A binder for this site on the Knr4/Smi1-like domain-containing protein from Pseudomonadota faced a mixed chemical problem. One target helix placed oily leucine and phenylalanine side chains among positively charged arginines and lysines, while the neighboring loops offered histidines, charges of both signs and exposed backbone. Covering such a surface meant displacing water from polar and nonpolar groups alike.

The target sequence: MAVHGHGFVSDALIDQAEAELGLGLPEQFKAIWRTHNCNELAGGWRFYPIFDPLDPRKTACSITHENLRGAWGGQVRSLGLLALASNGTGNHLVARIVDGCVEPVILHWHHETGKCTHWKPGVDAVQRAAQKSAEALSRLRARFAGKA

The starting design, a 93-residue minibinder: SERRRLEREFRKALREGKRKMRKAKRKAGKEDSEEEVPEEKKIRKKMIRELAGVMRSVDPKQNQKELEEDLDAIYLSGMSTETMTQKLVDILV

Backbone model:
Amino acid sequence: MAVHGHGFVSDALIDQAEAELGLGLPEQFKAIWRTHNCNELAGGWRFYPIFDPLDPRKTACSITHENLRGAWGGQVRSLGLLALASNGTGNHLVARIVDGCVEPVILHWHHETGKCTHWKPGVDAVQRAAQKSAEALSRLRARFAGKA
Amino acid sequence: SERRRLEREFRKALREGKRKMRKAKRKAGKEDSEEEVPEEKKIRKKMIRELAGVMRSVDPKQNQKELEEDLDAIYLSGMSTETMTQKLVDILV
Repeated sequence: MAVHGHGFVSDALIDQAEAELGLGLPEQFKAIWRTHNCNELAGGWRFYPIFDPLDPRKTACSITHENLRGAWGGQVRSLGLLALASNGTGNHLVARIVDGCVEPVILHWHHETGKCTHWKPGVDAVQRAAQKSAEALSRLRARFAGKA
Repeated sequence: SERRRLEREFRKALREGKRKMRKAKRKAGKEDSEEEVPEEKKIRKKMIRELAGVMRSVDPKQNQKELEEDLDAIYLSGMSTETMTQKLVDILV
């Protein structure tokens, strides 16, 4: 039983999000959602989760909701961008949409100027941090395995 | 129960640490920056020591430094407070 809906999301839920958005999502982002579905990243950025009906309270402000119905979604989408994360300032992390496919490069969208800059940590840094976390959890599980 | 106690301890340490780090970043005038300011780092290290202490309350034989290194890597991955709490409690219980 998936007792905790946070941090794990099935491929079926990701496929549903793709269908609702009408977009192809890159594997690099899908890997992040599978590992850290409700993430806080460095700098106070919160990635929008994939909606998980087993944890609707924590995933209600999902990537589909925020892009289709959220306060910033229309503005961001009109620029050919998908909103990935918010930090509470109106600025967003975004990705470009090209021919219905979301590119795997994370940009920092500055809402006051409309400019995008590369988000310096990058998707590879997020994936690397997720891998280090998984390895740390594995070590902790091994260390405490004889405790029970 | 032991699970509820551990959940409270981990949640408290994580929530207080995050609150203090946000305050420190705001005081430095760097609220929009992705870079950690020096005071944030001090607060993060203190929070990580506290989390390791909670884990050692369950098994005092565990090496403090090794726990801190692993907890820091888990925290820095951007895991939510609730997700991190449940994963740590699942390991201990």

All structures and outcomes here were computed, and none was measured in an assay. At each step, a script made one or more mutations in the running best, which was replaced only if the variant did better.

The first step was Glu34Tyr, in a binder loop. Computationally, the binder carrying it bound more favorably than the starting design. The glutamate had hydrogen-bonded to and rested against target Trp45 and Trp119, whereas the tyrosine lay against target Lys120 and Pro121. Binder Asp32 also gained a hydrogen bond to target Asn87. An aromatic ring can pair well with proline and with lysine's hydrocarbon stem, which may explain the gain. Tyr34 was carried forward.

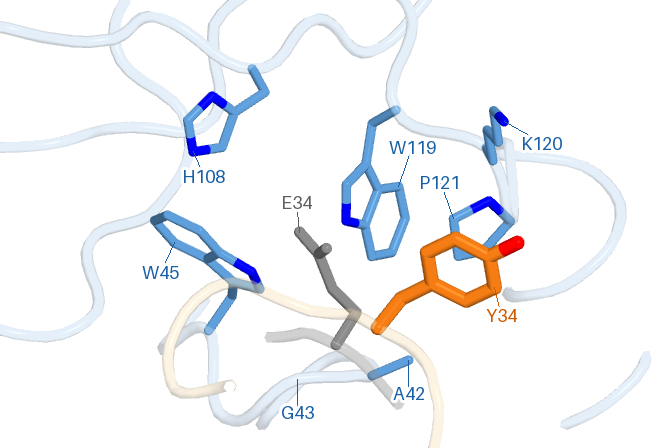
Glu34Tyr, with the old side chain in gray, the new one in orange and target residues, including Trp45, Trp119, Lys120 and Pro121, in blue. The close-ups each come from a single predicted structure, whose polar contacts are dashed; a bond that most other predictions lack is treated as absent in the text.

Tyr34Gly, Val58Lys, Gly78Gln and Met79Gly, applied together, yielded a far looser binder in the prediction. Gly34 gave up the ring's packing, and Lys58 lost the valine's contact with target Lys147. The binder shifted, so that a backbone hydrogen bond with target Glu40 passed from position 78 to 79, and a contact with target His36 passed the other way. No single mutation could be blamed, and all were dropped.

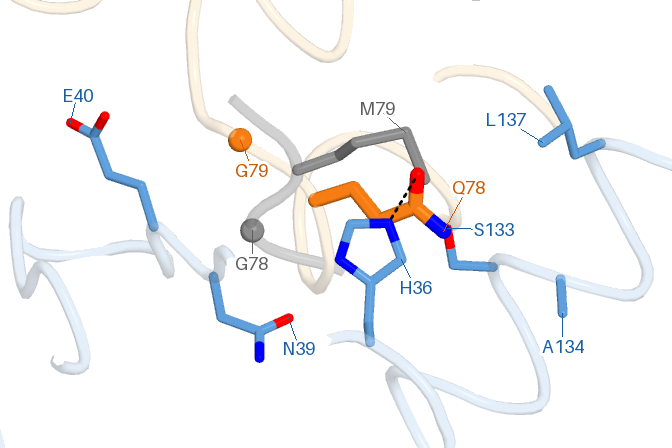
Gly78Gln and Met79Gly beside target His36, Asn39 and Glu40.

Asp70Leu, in the binder's third helix, was computed against the running best, and the outcome was strongly negative for binding. Leucine still lay against target Ala136, Arg139 and Leu140, but it could not replace the aspartate's salt bridges to the target's Arg139 and Arg143. The pose moved, and binder Asp32 and Tyr34 lost contacts. New hydrogen bonds elsewhere apparently did not make up for the missing charge, so Asp70 stayed.

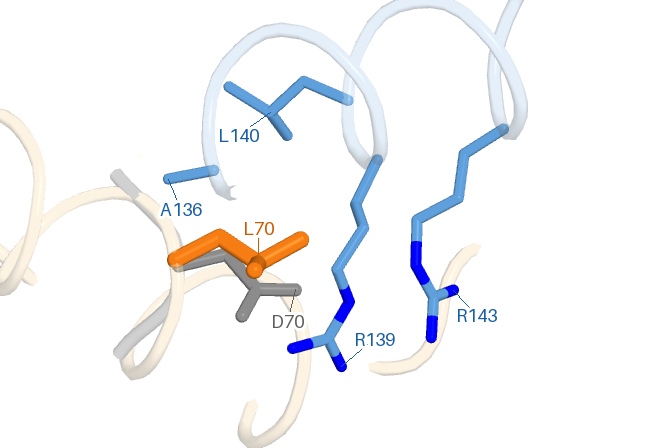
Asp70Leu with target Ala136, Arg139, Leu140 and Arg143.

The Ala73Tyr variant's predicted affinity was lower than that of the running best. On the third helix, both alanine and tyrosine touched target Lys132, so the ring found no new partner. The contacts did not explain the loss, and alanine was kept.

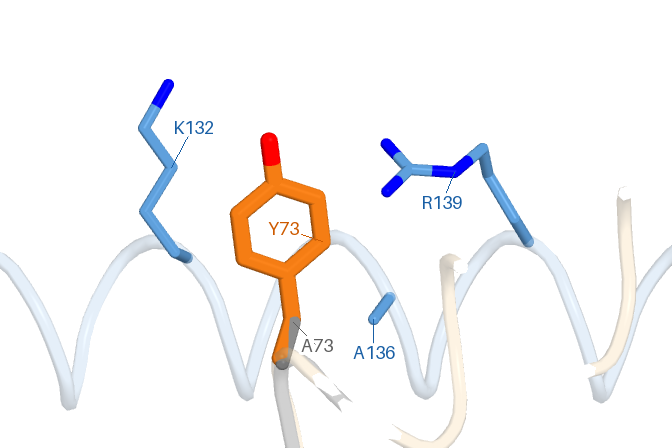
Ala73Tyr near target Lys132, Ala136 and Arg139.

Carrying Ser77His, the modelled complex appeared far less stable than the running best. The serine, at the end of the third helix, had hydrogen-bonded to target Ser133. Histidine instead pressed against target Ala129, Ala130 and Ser133 and made a backbone hydrogen bond with target Leu41. The binder shifted and its Asp32 lost hydrogen bonds, suggesting that the ring fitted only at a cost elsewhere. It was discarded.

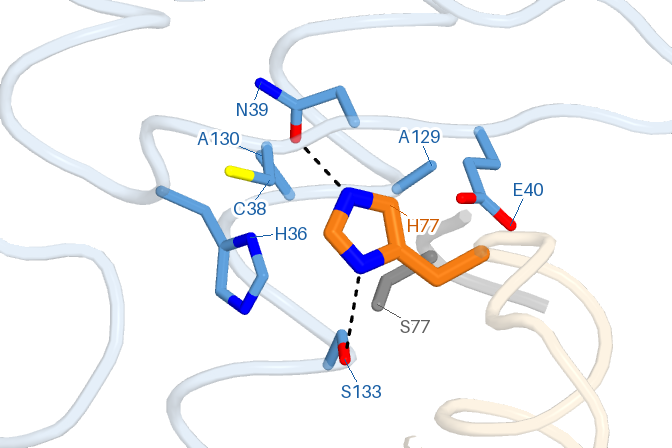
Ser77His among target His36, Ala129, Ala130 and Ser133.

Computationally, the binder carrying Thr83Asp bound comparably to the running best. Either side chain, on the fourth helix, leaned on target His6, and the new charge formed no salt bridge. Binder Val58 also lost its packing against target Lys147. The running best was unchanged.

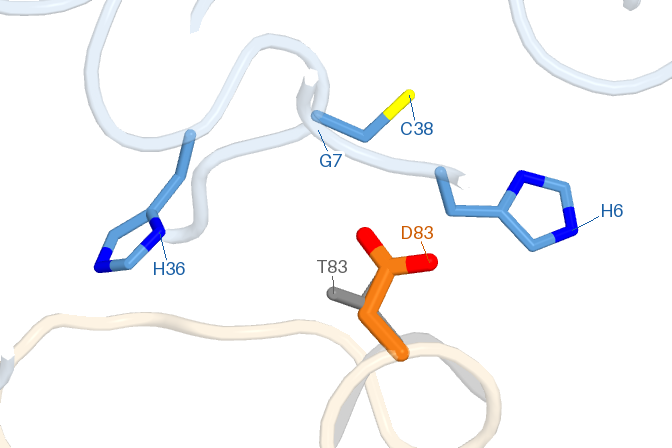
Thr83Asp with target His6, Gly7, His36 and Cys38.

Gly78Tyr, in the loop after the third helix, yielded a binder predicted to be looser. The backbone hydrogen bond with target Glu40 survived, and the ring added contacts with target Asn39, Leu41, Val126 and Ala129. Those additions did not account for the decline. Glycine can adopt backbone angles that strain other residues, and perhaps this loop needed that freedom. Gly78 remained.

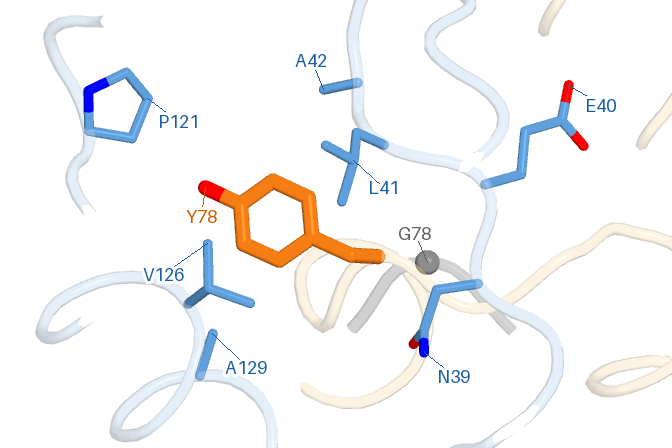
Gly78Tyr alongside target Asn39, Glu40, Leu41, Val126 and Ala129.

For Ser77Leu, the computed outcome was strongly negative for binding. Leucine touched target His36, Cys38, Ala129, Ala130 and Ser133, but had no hydroxyl to offer that serine. Binder Asp32 and Tyr34 lost contacts too, and the mutation was rejected. As with histidine, extra packing seemed a poor trade for a small hydrogen-bonding side chain.

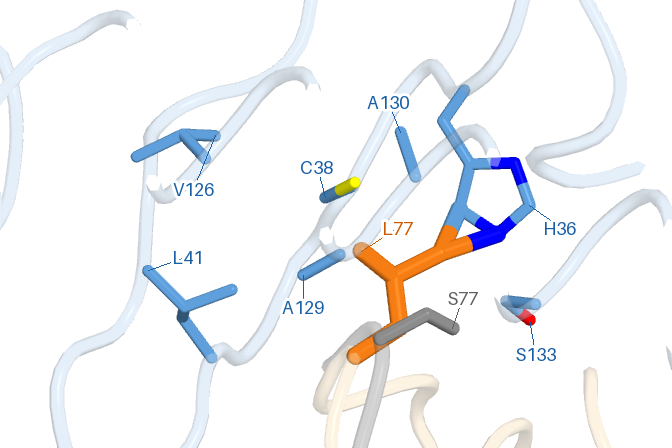
Ser77Leu amid target His36, Cys38, Ala129, Ala130 and Ser133.

The Ile74Val variant's expected affinity was about the same as that of the running best. Shorter by one carbon, this third-helix side chain kept its contact with target Leu137 and let go of target Ala136. The position seemed to tolerate a little trimming, but with no gain, isoleucine stayed.

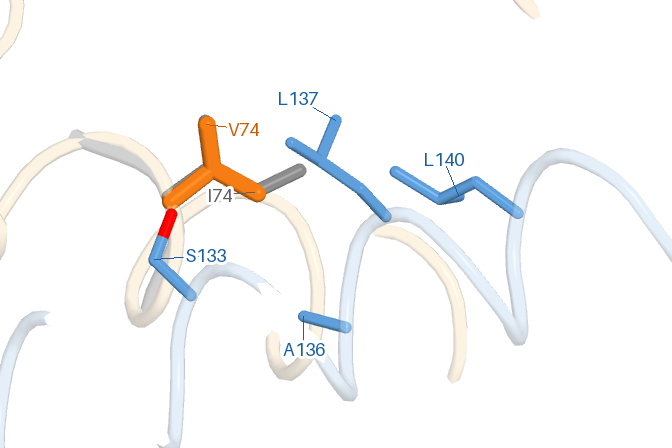
Ile74Val facing target Ser133, Ala136, Leu137 and Leu140.

With Tyr34Asp, Leu67Ile, Ile74Val and Thr83Asp, the modelled complex appeared less stable than the running best. Asp34 only grazed the target, and Val74 again lost target Ala136. Meanwhile Ile67 reached target Leu140 as well as Phe144, and Asp83 formed a salt bridge with target Lys58. Since Ile74Val and Thr83Asp had each been neutral alone, losing the tyrosine was a plausible cause, though Leu67Ile or the combination could have contributed. The set was dropped.

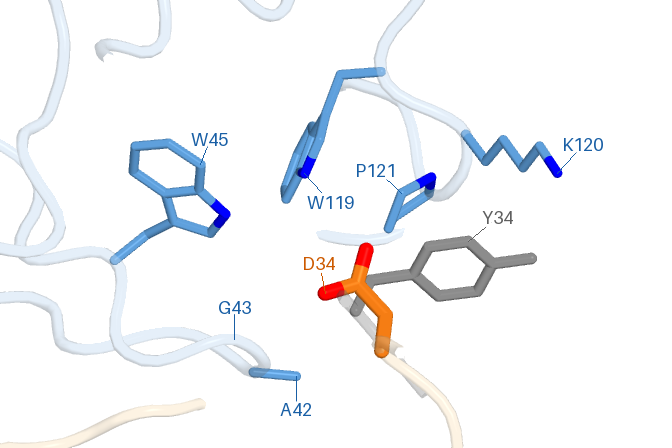
Tyr34Asp near target Trp45, Trp119, Lys120 and Pro121.

Computationally, the binder carrying Lys18Ile, Glu66Asp, Ala73Leu and Ile91Ser bound far less favorably than the running best. Position 18, on the first helix, lost its salt bridge to target Glu40, and position 66 lost its own to target Arg143. On the fourth helix, Ser91 no longer reached target Phe144, while Leu73 on the third added a contact with target Ala136. Losing both charge pairing and oily cover probably hurt, though the shares could not be separated. None was kept.

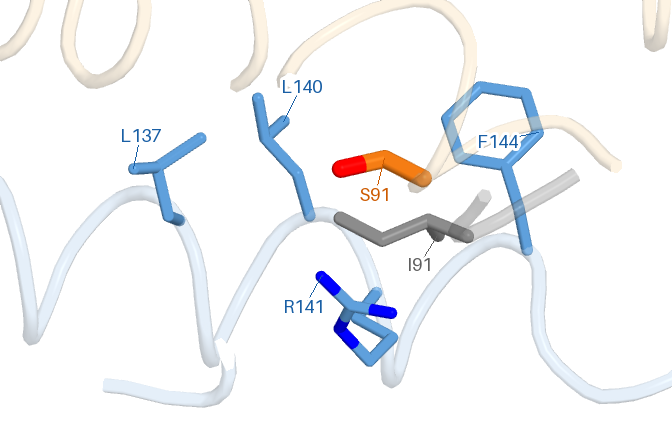
Ile91Ser with target Leu137, Leu140, Arg141 and Phe144.

Leu76Lys, applied to the third helix, gave a looser binder in the model. Leucine had only brushed target Ala129, and lysine made similarly faint contact with target Leu41 and Ala129. The interface offered no clear explanation, and Leu76 was retained.

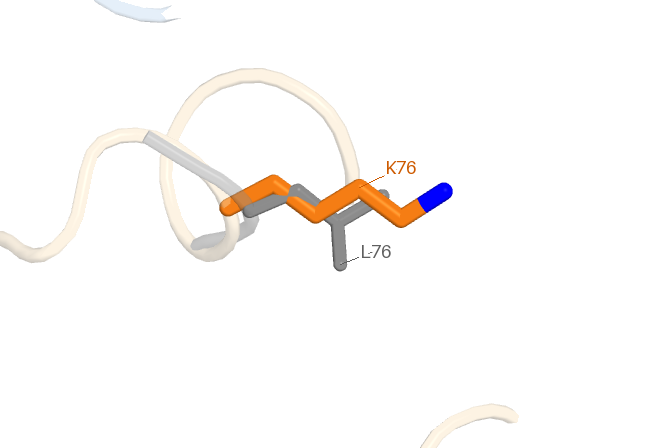
Leu76Lys, with no target residue close enough to be drawn.

Glu66Asp was computed on its own, and the outcome was flat for binding. The shorter acid, on the third helix, lost its packing and salt bridge with target Arg143. That pairing therefore seemed dispensable, perhaps because binder Asp70 engaged the same arginine. Glu66 stayed in place.

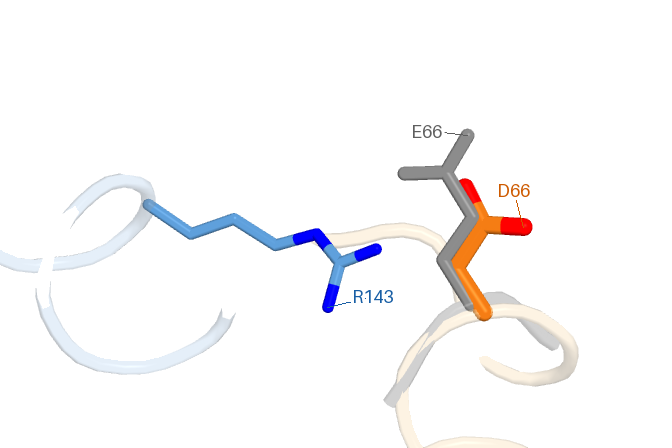
Glu66Asp beside target Arg143.

With Asp32Gly, Ser80Asp, Gln86Arg and Lys87Asn, predicted affinity was higher than that of the running best. In the loop before the fourth helix, Asp80 settled against target Cys38 and formed a salt bridge with target Lys58. Replacing binder Lys87 gave up a contact with target Leu137 but removed a positive charge near target Arg141. Asn87 and Arg86 both met target His6, while binder Thr83 gained a hydrogen bond to target Lys58 and binder Ser77 picked up target Asn39 and Ala129.

There were apparent costs: Gly32 surrendered hydrogen bonds to target Asn87 and Asn91, and Arg86 sat near the like charge of target Lys58. Better charge matching overall may have outweighed these, but no mutation was tested alone. All four were carried forward.

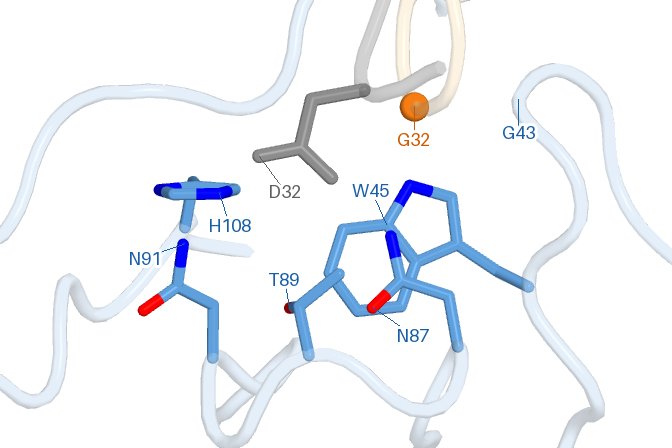
Asp32Gly near target Gly43, Trp45, Asn87 and Asn91.

Carrying Thr83Asp, the modelled complex appeared more stable than this new running best. Position 83 still touched target His6, and its hydrogen bond to target Lys58 became a salt bridge. When tried alone earlier, the same mutation had made no such bridge and brought no gain. The intervening changes, possibly Asp80, may have positioned the lysine to meet a second acid. Asp83 was adopted.

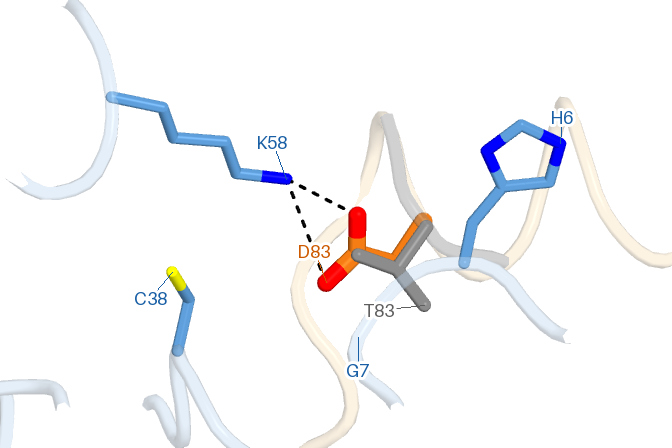
Thr83Asp with target His6, Gly7, Cys38 and Lys58.

Computationally, the binder carrying Gln62Arg, Glu66Asp, Asp70Thr and Ser77Arg bound far less favorably than the running best. Arg62 preserved a hydrogen bond to the backbone of target Arg143, but the salt bridges from positions 66 and 70 vanished, leaving Thr70 with a hydrogen bond to that arginine. Arg77 lost the serine's hydrogen bonds and brought positive charge close to target Lys132. Making the binder more positive opposite a basic helix was a likely problem, and the set was rejected.

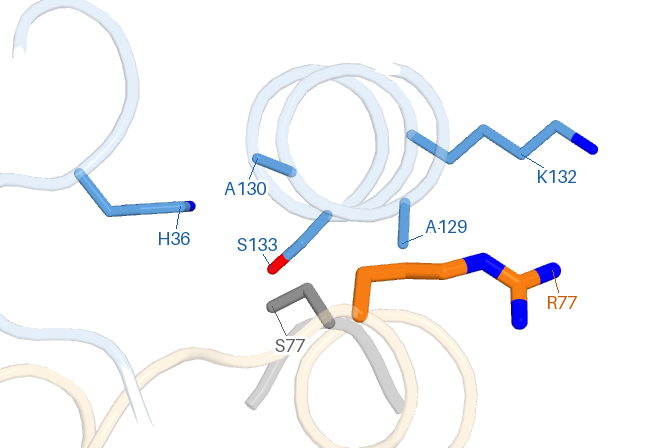
Ser77Arg among target His36, Ala129, Lys132 and Ser133.

Ala73Thr yielded a binder predicted to be equivalent to the running best. Threonine rested on target Lys132 and Ala136, which alanine had only skimmed in this design, while binder Ser77 lost a backbone hydrogen bond to target Asn39. The effects may have cancelled, and alanine stayed.

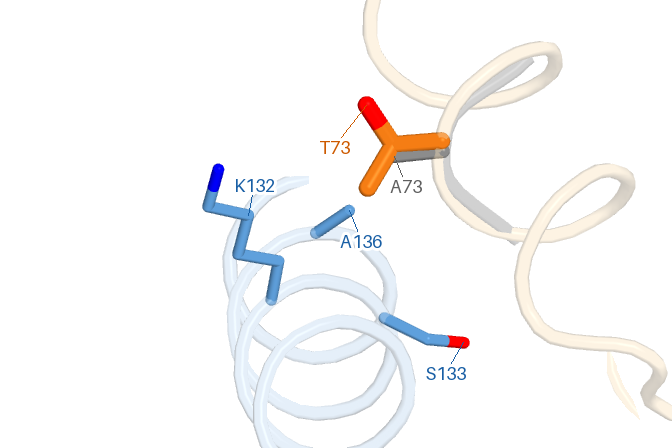
Ala73Thr next to target Lys132, Ser133 and Ala136.

For Tyr34Phe, Gln62Phe, Ser77Gln and Asp80Lys together, the computed outcome was strongly negative for binding. The binder could not be placed reliably, so its new contacts were unknown. The mutations replaced hydrogen-bonding side chains at 62 and 77 and reversed a charge that had paired with target Lys58, any of which might have mattered. The variant was set aside.

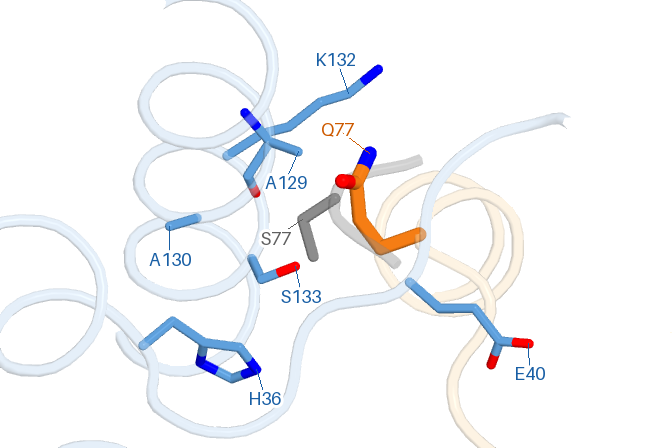
Ser77Gln with target His36, Glu40, Ala129 and Ser133.

The best design overall carried Asp32Gly, Glu34Tyr, Ser80Asp, Thr83Asp, Gln86Arg and Lys87Asn. It was predicted to bind far better than the start, with a confidently modelled interface.

Its sequence: SERRRLEREFRKALREGKRKMRKAKRKAGKEGSYEEVPEEKKIRKKMIRELAGVMRSVDPKQNQKELEEDLDAIYLSGMDTEDMTRNLVDILV

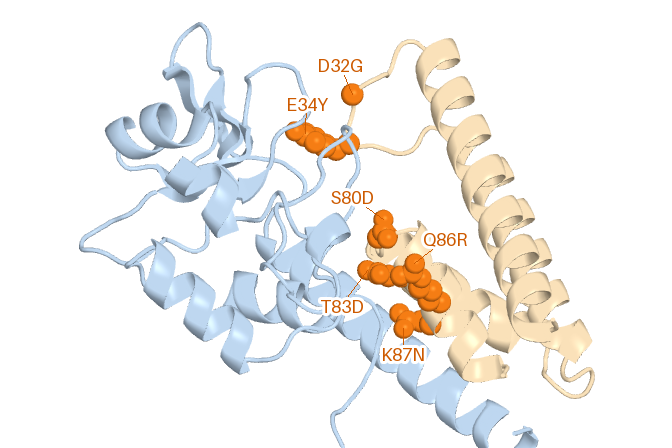
The whole final complex, with the target in pale blue, the binder in pale orange and side chains that differ from the start as orange spheres.

The predictions favored a binder with an oily center and well-placed acids around it. Binder Met55, Leu67, Ile74, Ile91 and Leu92 covered the target's Leu137, Leu140 and Phe144. An acid at binder position 70 met target Arg139 and Arg143 and appeared much more important than the salt bridge from 66. Acids at 80 and 83 shared target Lys58, binder Lys18 paired with target Glu40, and a tyrosine at 34 suited target Lys120 and Pro121.

The predictions also favored keeping the binder small where its third helix turned into a loop, with serine at 77 bonding to target Ser133 and glycine at 78 meeting the backbone of target Glu40. They argued against bulk at either position, tyrosine at 73, lysine at 76 and removing the charge at 70. Less directly, through combined mutations, they cautioned against adding positive charge opposite the target's lysines and arginines.